The target was an SCP2 domain-containing protein from Gamasina, and the binder was a nanobody.

Target sequence: MAPHVETETSMHEIKTTTIHEIPERPATPPPRERALEILKLCTVSDIFRTVGYYINPEMVAKVNGVVTFNIEGEPAPWFVDLKNGTGCFGQGVCPYPVDLQLFMTSEVFLQLFKGEINPKLAYIFGYFSLSGSIFCAIRLESLMWAVREYYGLV

Starting binder sequence: QVQLQESGGGLVQAGGSLRLSCTASGRTFSIYDAGWFRQAPGKEREFVATVRASDGSTDYADSVKGRFTISRDNAKNTVYLQMNSLKPEDTAVYYCAAENLDPGEGEVPETYWGQGTQVTVSS

Here is the predicted structure of the unmutated complex.
């Protein structure tokens, strides 16, 4: 990339303003006892930080989609990129074309992630809605399953 | 827009087999992820099987694994669902679905649905 691109890359102000915190991906997930303790603390951001440990090239290949989570009570939407490069996530305006948008309350988000409510029933009863790729929504369940299995919730 | 037409439904006895077909028109099917869903009376539509455009990989609902096989023939713009060892619980309207996850800048992908084909499994 030529040096002149630096002035052009100020167009990436969107990326810098949309990403408040991106944790570095550790080589291994945290110990299970610590992971369960994090789940008990139960903020939306805590859950996304935990999800971040399972964003990897295998999951990118499996899901192949960019997903936004529009969660009531959060200052900005969350996004999970399982399509570009090795994947990433963040909070704010998603810098990539979005394949799937999810809409829910923080309570529903936490219940879904913890396995306390069935995603299909939650959708049927209108506890959350989606717009975009239903096939991406199906494949996204692989991410939820992997995280829940690590914590021993399944 | 892609248009999907299912065929191959019907009445079959438990333990029997059926093969469903879904033919696409209006667009080349090879760039679409495709799948089958079903809806029994009084129930919500549920996922059955999917096949990925990029590498042909497949996935199945647990209730049909080992009995159903999804495949595609891009030359015929057709996706198949081979249903073996059918059970009365498999009775439903089966819907073909397709979408392109790369629809263009600024657009969110849309799922296209067929009209459905009835499968009835008698005991």
């Amino acid at each position: 990339m030529a040096p002149h691109v630096e002035t052009e890359t100020s167009m990436h102000e969107i990326k810098t303003t949309t990403i408040h915190e991106i944790p570095e991906r550790p080589a291994t997930p945290p110990p299970r006892e610590r992971a369960l303790e994090i789940l008990k603390l139960c903020t939306v951001s805590d859950i996304f930080r935990t999800v971040g440990y399972y964003i990897n090239p295998e999951m990118v290949a499996k899901v192949n989609g960019v997903v936004t989570f529009n969660i009531e009570g959060e200052p900005a939407p969350w996004f999970v990129d399982l399509k570009n490069g090795t994947g990433c996530f963040g909070q704010g305006v998603c810098p990539y074309p979005v394949d799937l948008q999810l809409f829910m309350t923080s309570e529903v988000f936490l219940q879904l992630f913890k396995g306390e409510i069935n995603p299909k029933l939650a959708y049927i009863f209108g506890y959350f809605s989606l717009s975009g790729s239903i096939f991406c929504a199906i494949r996204l369940e692989s991410l939820m399953w992997a995280v829940r299995e690590y914590y021993g919730l399944v | 827009q892609v248009q999907l037409q299912e065929s191959g439904g019907g009445l079959v006895q438990a333990g029997g087999s059926l093969r469903l077909s879904c033919t696409a028109s209006g667009r080349t099917f090879s760039i679409y992820d495709a799948g089958w869903f079903r809806q029994a009376p009084g129930k919500e539509r549920e996922f059955v099987a999917t096949v990925r455009a990029s590498d042909g990989s497949t996935d199945y609902a647990d209730s049909v694994k080992g009995r159903f096989t999804i495949s595609r023939d891009n030359a015929k713009n057709t996706v198949y669902l081979q249903m073996n060892s059918l059970k009365p619980e498999d009775t439903a309207v089966y819907y073909c679905a397709a979408e392109n996850l790369d629809p263009g800048e600024g657009e969110v992908p849309e799922t296209y649905w067929g009209q459905g084909t009835q499968v009835t499994v008698s005991s």

Nobody measured binding here: every structure and every effect described below was computed by a structure prediction model.

## Mutant 1: T111S

Residues are numbered sequentially along each chain. The first mutation was T111S, in the binder's CDR3, where T111 rested against I134 of the target. The binder bearing T111S was predicted to stick to the target worse than the working design, which therefore stayed unchanged. The model could not place this mutant reliably, so its new contacts are unknown. Serine keeps threonine's hydroxyl but lacks its methyl group, so a likely reason is lost nonpolar contact with I134.

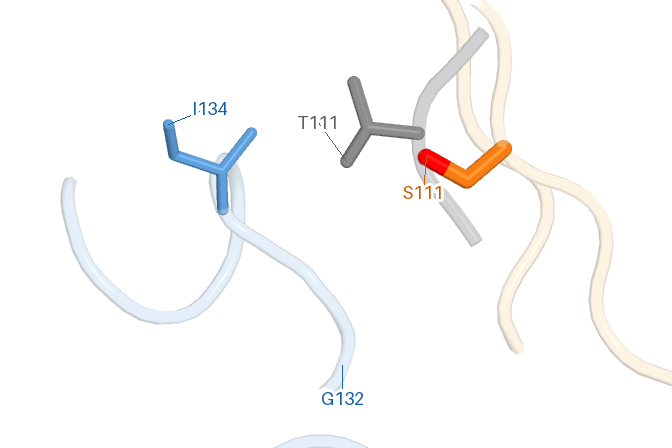
T111S, with the old side chain in gray, the new one in orange and target residues G132 and I134 in blue, laid onto the earlier design's pose. The close-ups each come from a single predicted structure, whose polar contacts are dashed; a bond that most other predictions lack is treated as absent in the text.

## Mutant 2: D33V

D33 sat in CDR1, touching the target's F135 and forming a salt bridge with its R139. The mutation D33V put a nonpolar side chain there. In the D33V variant, recognition of the target was predicted to be far poorer, and the working design was kept. No trustworthy pose came back. The probable cause is charge: valine cannot pair with the positive R139.

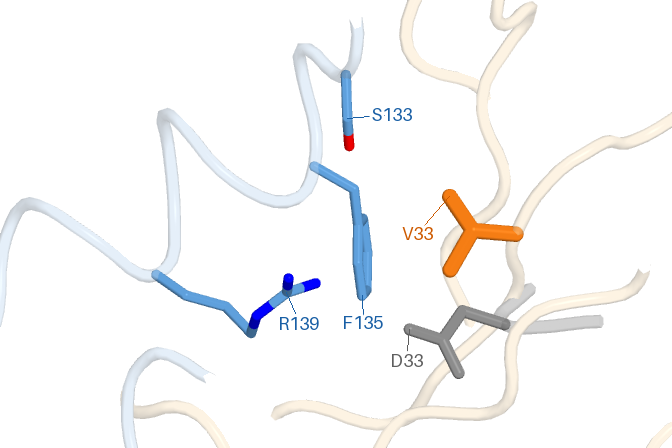
D33V in CDR1, shown with target residues S133, F135 and R139.

## Mutant 3: E99Q

E99 of CDR3 lay against S133 and F135 of the target. Its side chain hydrogen-bonded to S133 and to the backbone of I134. E99Q exchanged the carboxylate for a neutral amide of almost the same size. Once E99Q was in the sequence, affinity was predicted to be much lower, so the mutation was dropped. The mutant's pose was too uncertain to read. Because size hardly changed, the lost negative charge is the likeliest culprit, as a charged group generally makes stronger hydrogen bonds.

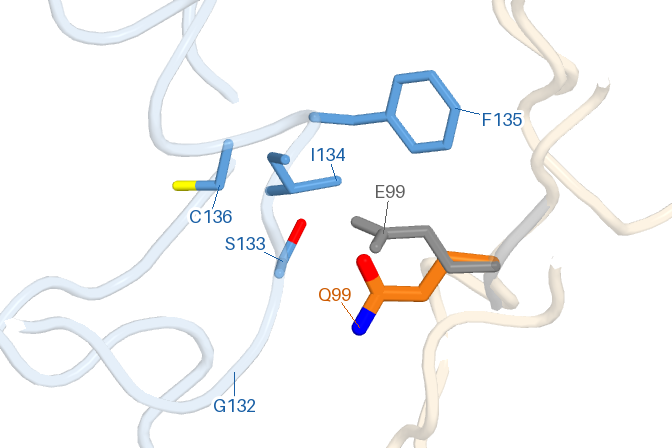
E99Q in CDR3, laid onto the earlier design's pose, with target residues G132, S133, I134, F135 and C136.

## Mutant 4: G35K

G35, in CDR1, has no side chain and only grazed the target's F135. G35K placed a long, positively charged side chain at this position. G35K was expected to weaken binding greatly, and the working design stood. The model offered no dependable arrangement for K35. Lysine's bulk, its charge or both may have been unwelcome beside the aromatic F135; this mutant alone cannot separate them.

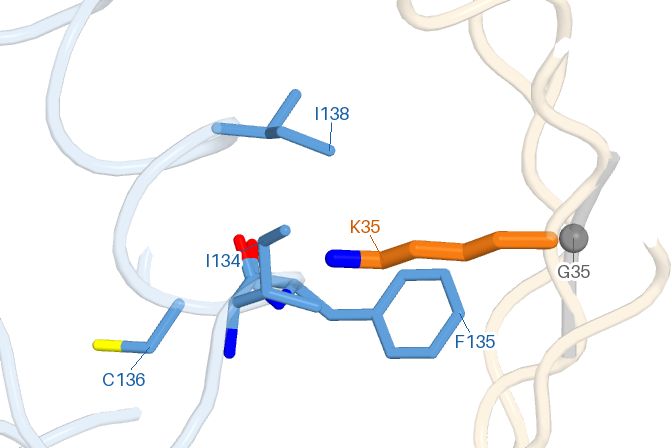
G35K in CDR1, laid onto the earlier design's pose, with target residues I134, F135, C136 and I138.

## Mutant 5: G35L

The same glycine was next changed to leucine, which is bulky like lysine but uncharged and nonpolar. The predicted consequence of G35L for complex formation with the target was a large loss, and the mutation was not carried forward. Again the pose was unreliable. Since a neutral side chain fared badly too, size is the simplest explanation that covers both G35 mutants.

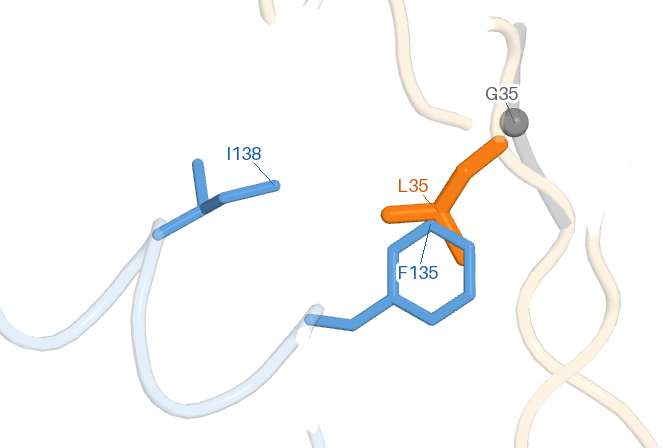
G35L in CDR1, laid onto the earlier design's pose, with target residues F135 and I138.

## Mutant 6: P109G

P109, in CDR3, lay against D99 and S133 of the target. P109G removed its ring. Adding P109G to the binder was predicted to make binding no different, and the working design was retained. G109 kept only a marginal contact with the target's D99, and E99 lost its hydrogen bond to the I134 backbone. Meanwhile, the binder's F47 and R52 gained contacts with K120 and R139 of the target. Those gains may have offset the losses, though the contacts don't settle it.

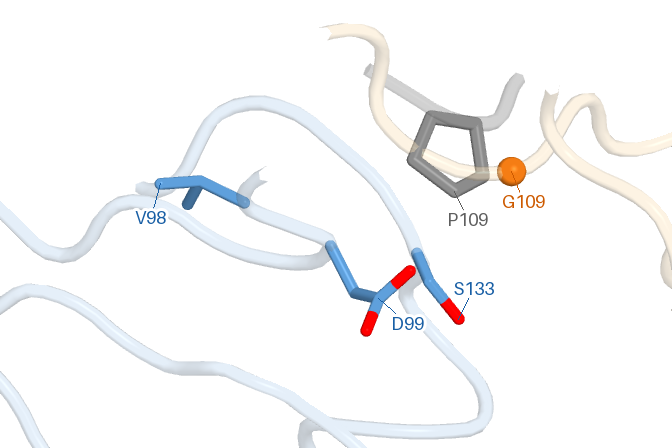
P109G in CDR3, shown with target residues V98, D99 and S133.

## Mutant 7: E99D

E99 was revisited, still bonded to S133 and the I134 backbone. E99D kept the negative charge but shortened the side chain by one carbon. The binder bearing E99D was predicted to stick to the target better than the working design, and so became the new working design. D99 kept the old contacts and added a hydrogen bond to the F135 backbone. Elsewhere, T111 now hydrogen-bonded to the backbones of G132 and I134, and F47 reached F135, while P109 lost S133. A shorter acid apparently suits this polar stretch of the target, with its charge intact.

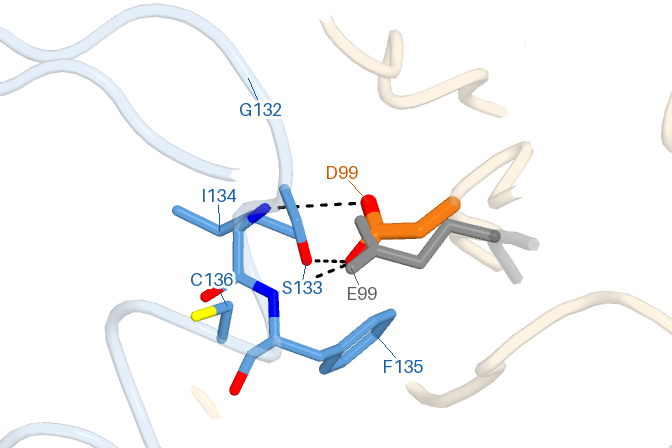
E99D in CDR3, shown with target residues G132, S133, I134, F135 and C136.

## Mutant 8: T111V

In the new working design, T111 touched I134 and its side chain hydrogen-bonded to the backbones of G132 and I134. T111V replaced the hydroxyl with a methyl, leaving the shape nearly the same. In the T111V variant, recognition of the target was predicted to be far poorer, so T111 remained. No firm pose was obtained. Valine cannot make those side-chain hydrogen bonds, which probably explains the drop.

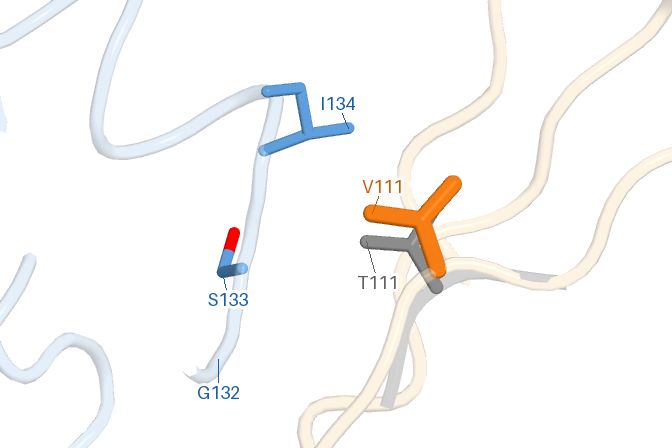
T111V in CDR3, laid onto the earlier design's pose, with target residues G132, S133 and I134.

## Mutant 9: D99M

The binder's D99 hydrogen-bonded to S133 and to the backbones of I134 and F135. D99M substituted a longer, uncharged, nonpolar side chain. Once D99M was in the sequence, affinity was predicted to be much lower, and the working design did not change. The model could not settle on a pose. Methionine lacks the charge and the hydrogen-bonding ability of aspartate, a likely reason for the loss.

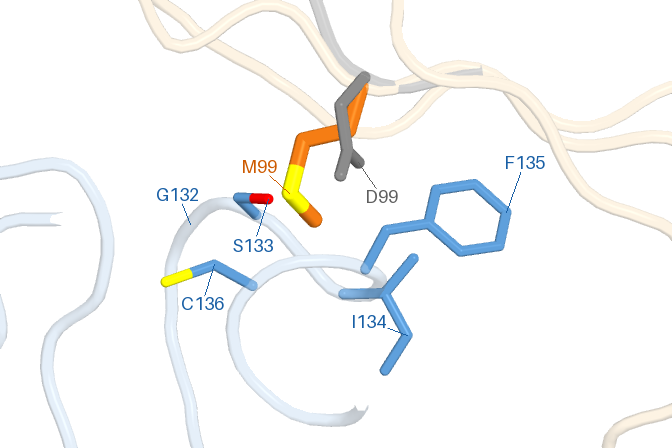
D99M in CDR3, laid onto the earlier design's pose, with target residues G132, S133, I134, F135 and C136.

## Mutant 10: V108Y

V108, also in CDR3, touched Q101 of the target. V108Y introduced a large aromatic ring with a hydroxyl. V108Y was expected to weaken binding greatly, and V108 was kept. Yet Y108 still met Q101 and also reached V98, so the listed contacts do not explain the result. The ring's extra size may have been a poor fit, but that is only a guess.

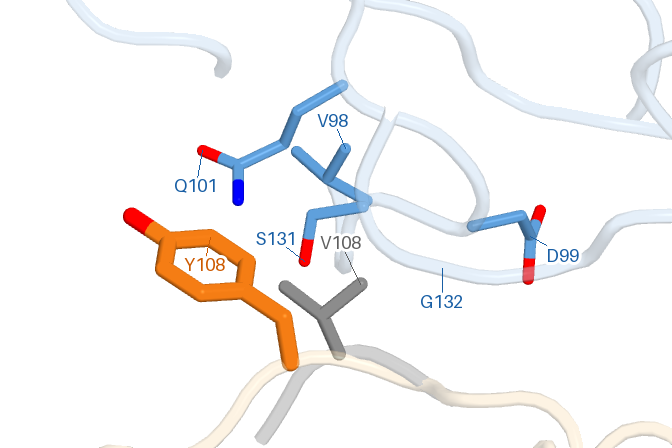
V108Y in CDR3, shown with target residues V98, D99, Q101, S131 and G132.

## Mutant 11: A34Y

A34, a small CDR1 residue next to G35, made only slight contact with F135. A34Y put a large aromatic side chain in its place. The predicted consequence of A34Y for complex formation with the target was a large loss, and the working design carried on as before. No reliable pose emerged. Tyrosine's bulk probably could not be accommodated here, as with the larger side chains tried at G35.

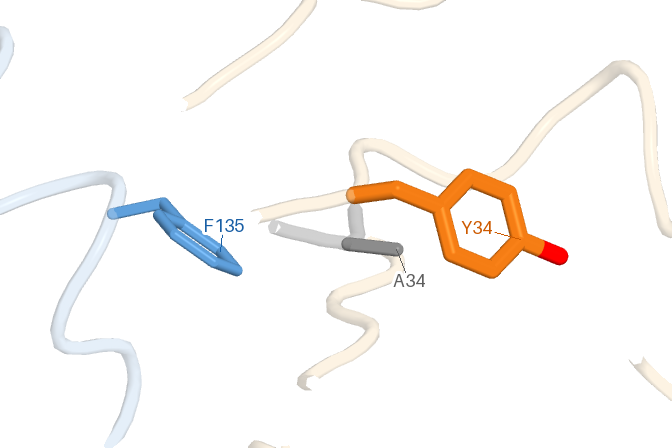
A34Y in CDR1, shown with target residue F135.

## Mutant 12: D99Y

D99Y returned to the binder's hydrogen-bonding aspartate, replacing it with a big aromatic residue that carries a hydroxyl but no charge. Adding D99Y to the binder was predicted to make binding much weaker, so D99 stayed. The pose could not be trusted. Loss of the negative charge fits this result as it does those of Q99 and M99, though tyrosine's size may have contributed.

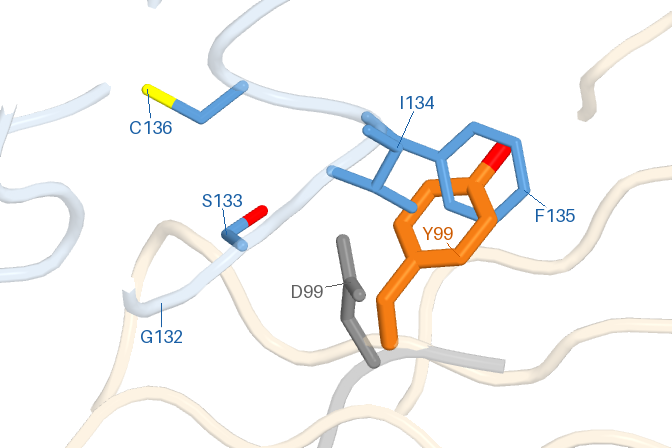
D99Y in CDR3, laid onto the earlier design's pose, with target residues G132, S133, I134, F135 and C136.

## Mutant 13: G35L

G35L was tried again, now with D99 in the background. G35 still only brushed F135. The binder bearing G35L was predicted to stick to the target far worse than the working design, and was set aside. Its pose was again undefined. The simplest reading remains that a side chain of this size does not fit.

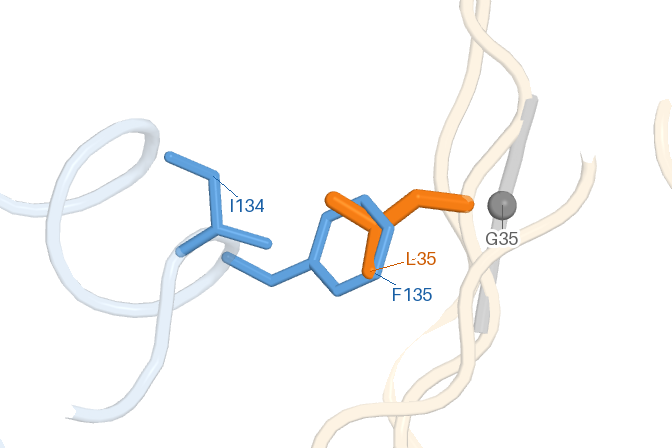
G35L in the D99 background, laid onto the earlier design's pose, with target residues I134 and F135.

## Mutant 14: D33V

D33V was also repeated in the D99 background, where D33 held its salt bridge with R139. In the D33V variant, recognition of the target was predicted to be far poorer, and D33 was kept. This time a pose was available: V33 lay against F135, but the salt bridge was gone. F47 also lost F135, and D99 lost its hydrogen bonds to the I134 and F135 backbones. Nonpolar contact with F135 evidently did not make up for the missing charge.

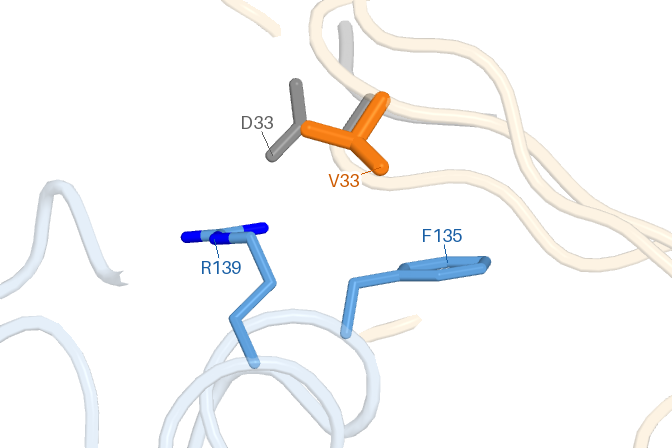
D33V in the D99 background, shown with target residues F135 and R139.

## Mutant 15: T111Y

T111, with its contact to I134 and hydrogen bonds to the G132 and I134 backbones, was changed to tyrosine. T111Y kept a hydroxyl but set it on a large ring. Once T111Y was in the sequence, affinity was predicted to be much lower, and the working design was unchanged. The model gave no usable pose. Tyrosine is probably too large to take threonine's place.

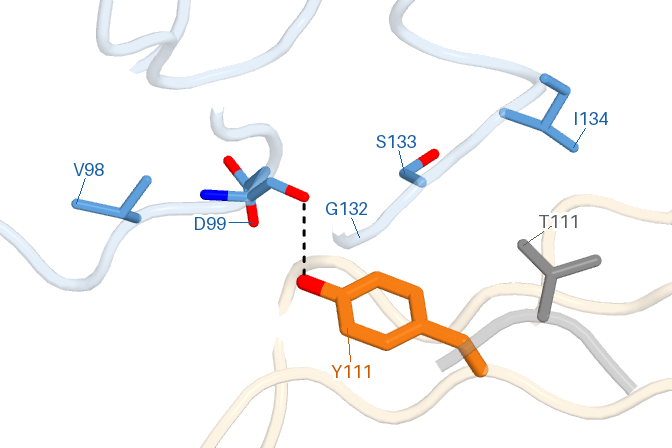
T111Y in CDR3, shown with target residues V98, D99, G132, S133 and I134.

## Mutant 16: T50N

T50, in CDR2, touched F135 of the target. T50N replaced it with a slightly larger, more polar amide side chain. T50N was expected to improve binding, and it entered the working design. N50 still touched F135, and P109 regained its contact with S133. These small changes do not clearly explain the gain.

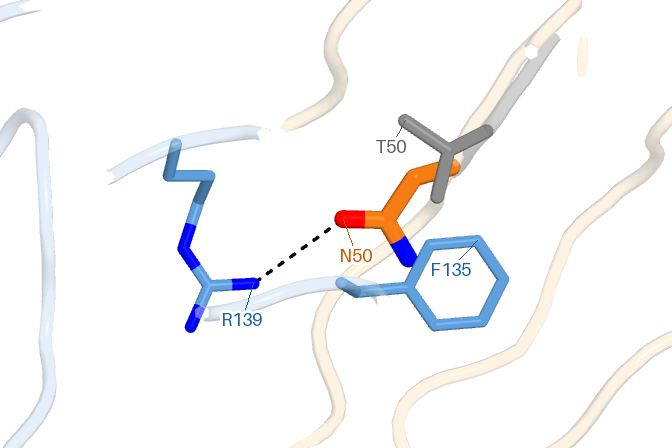
T50N in CDR2, shown with target residues F135 and R139.

## The final design

The best design was the starting binder with E99D and T50N, predicted to bind far better than the start.

Final binder sequence: QVQLQESGGGLVQAGGSLRLSCTASGRTFSIYDAGWFRQAPGKEREFVANVRASDGSTDYADSVKGRFTISRDNAKNTVYLQMNSLKPEDTAVYYCAADNLDPGEGEVPETYWGQGTQVTVSS

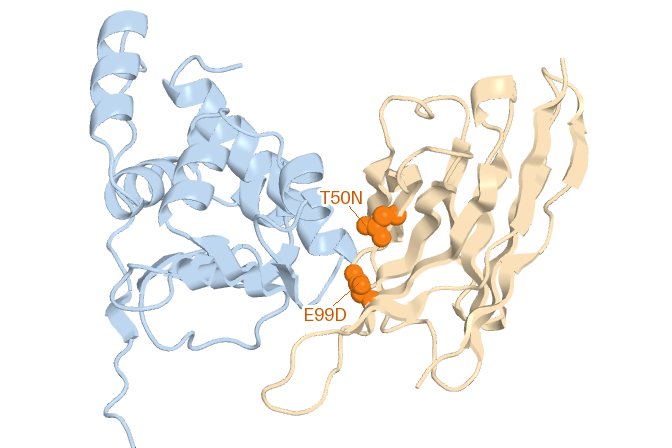
The whole final complex, with the target in pale blue, the binder in pale orange and the side chains that differ from the start as orange spheres.

## What this target wants from a binder

The predictions favor a short, negatively charged side chain at position 99, facing S133 and the backbones of I134 and F135. Aspartate surpassed glutamate, while the uncharged Q, M and Y all failed badly. Position 33 also wants an acid, to pair with R139: valine did poorly in both backgrounds, even when it touched F135.

Position 111 favors threonine, which combines a hydroxyl with a methyl in a small side chain. Serine, valine and tyrosine each lacked part of that combination. Positions 34 and 35, close to F135, should stay small, since every larger residue tried there was predicted to be harmful. Valine was preferred to tyrosine at 108, and asparagine to threonine at 50, for reasons the contacts leave open. Position 109 tolerated glycine in the starting background.

F37 and F47 offer nonpolar surface to the patch around F135 and I138, but neither was mutated, so their importance is inferred from contacts alone. Overall, the predictions favor keeping the acids at 33 and 99, preserving the hydroxyl at 111 and avoiding bulk at 34 and 35.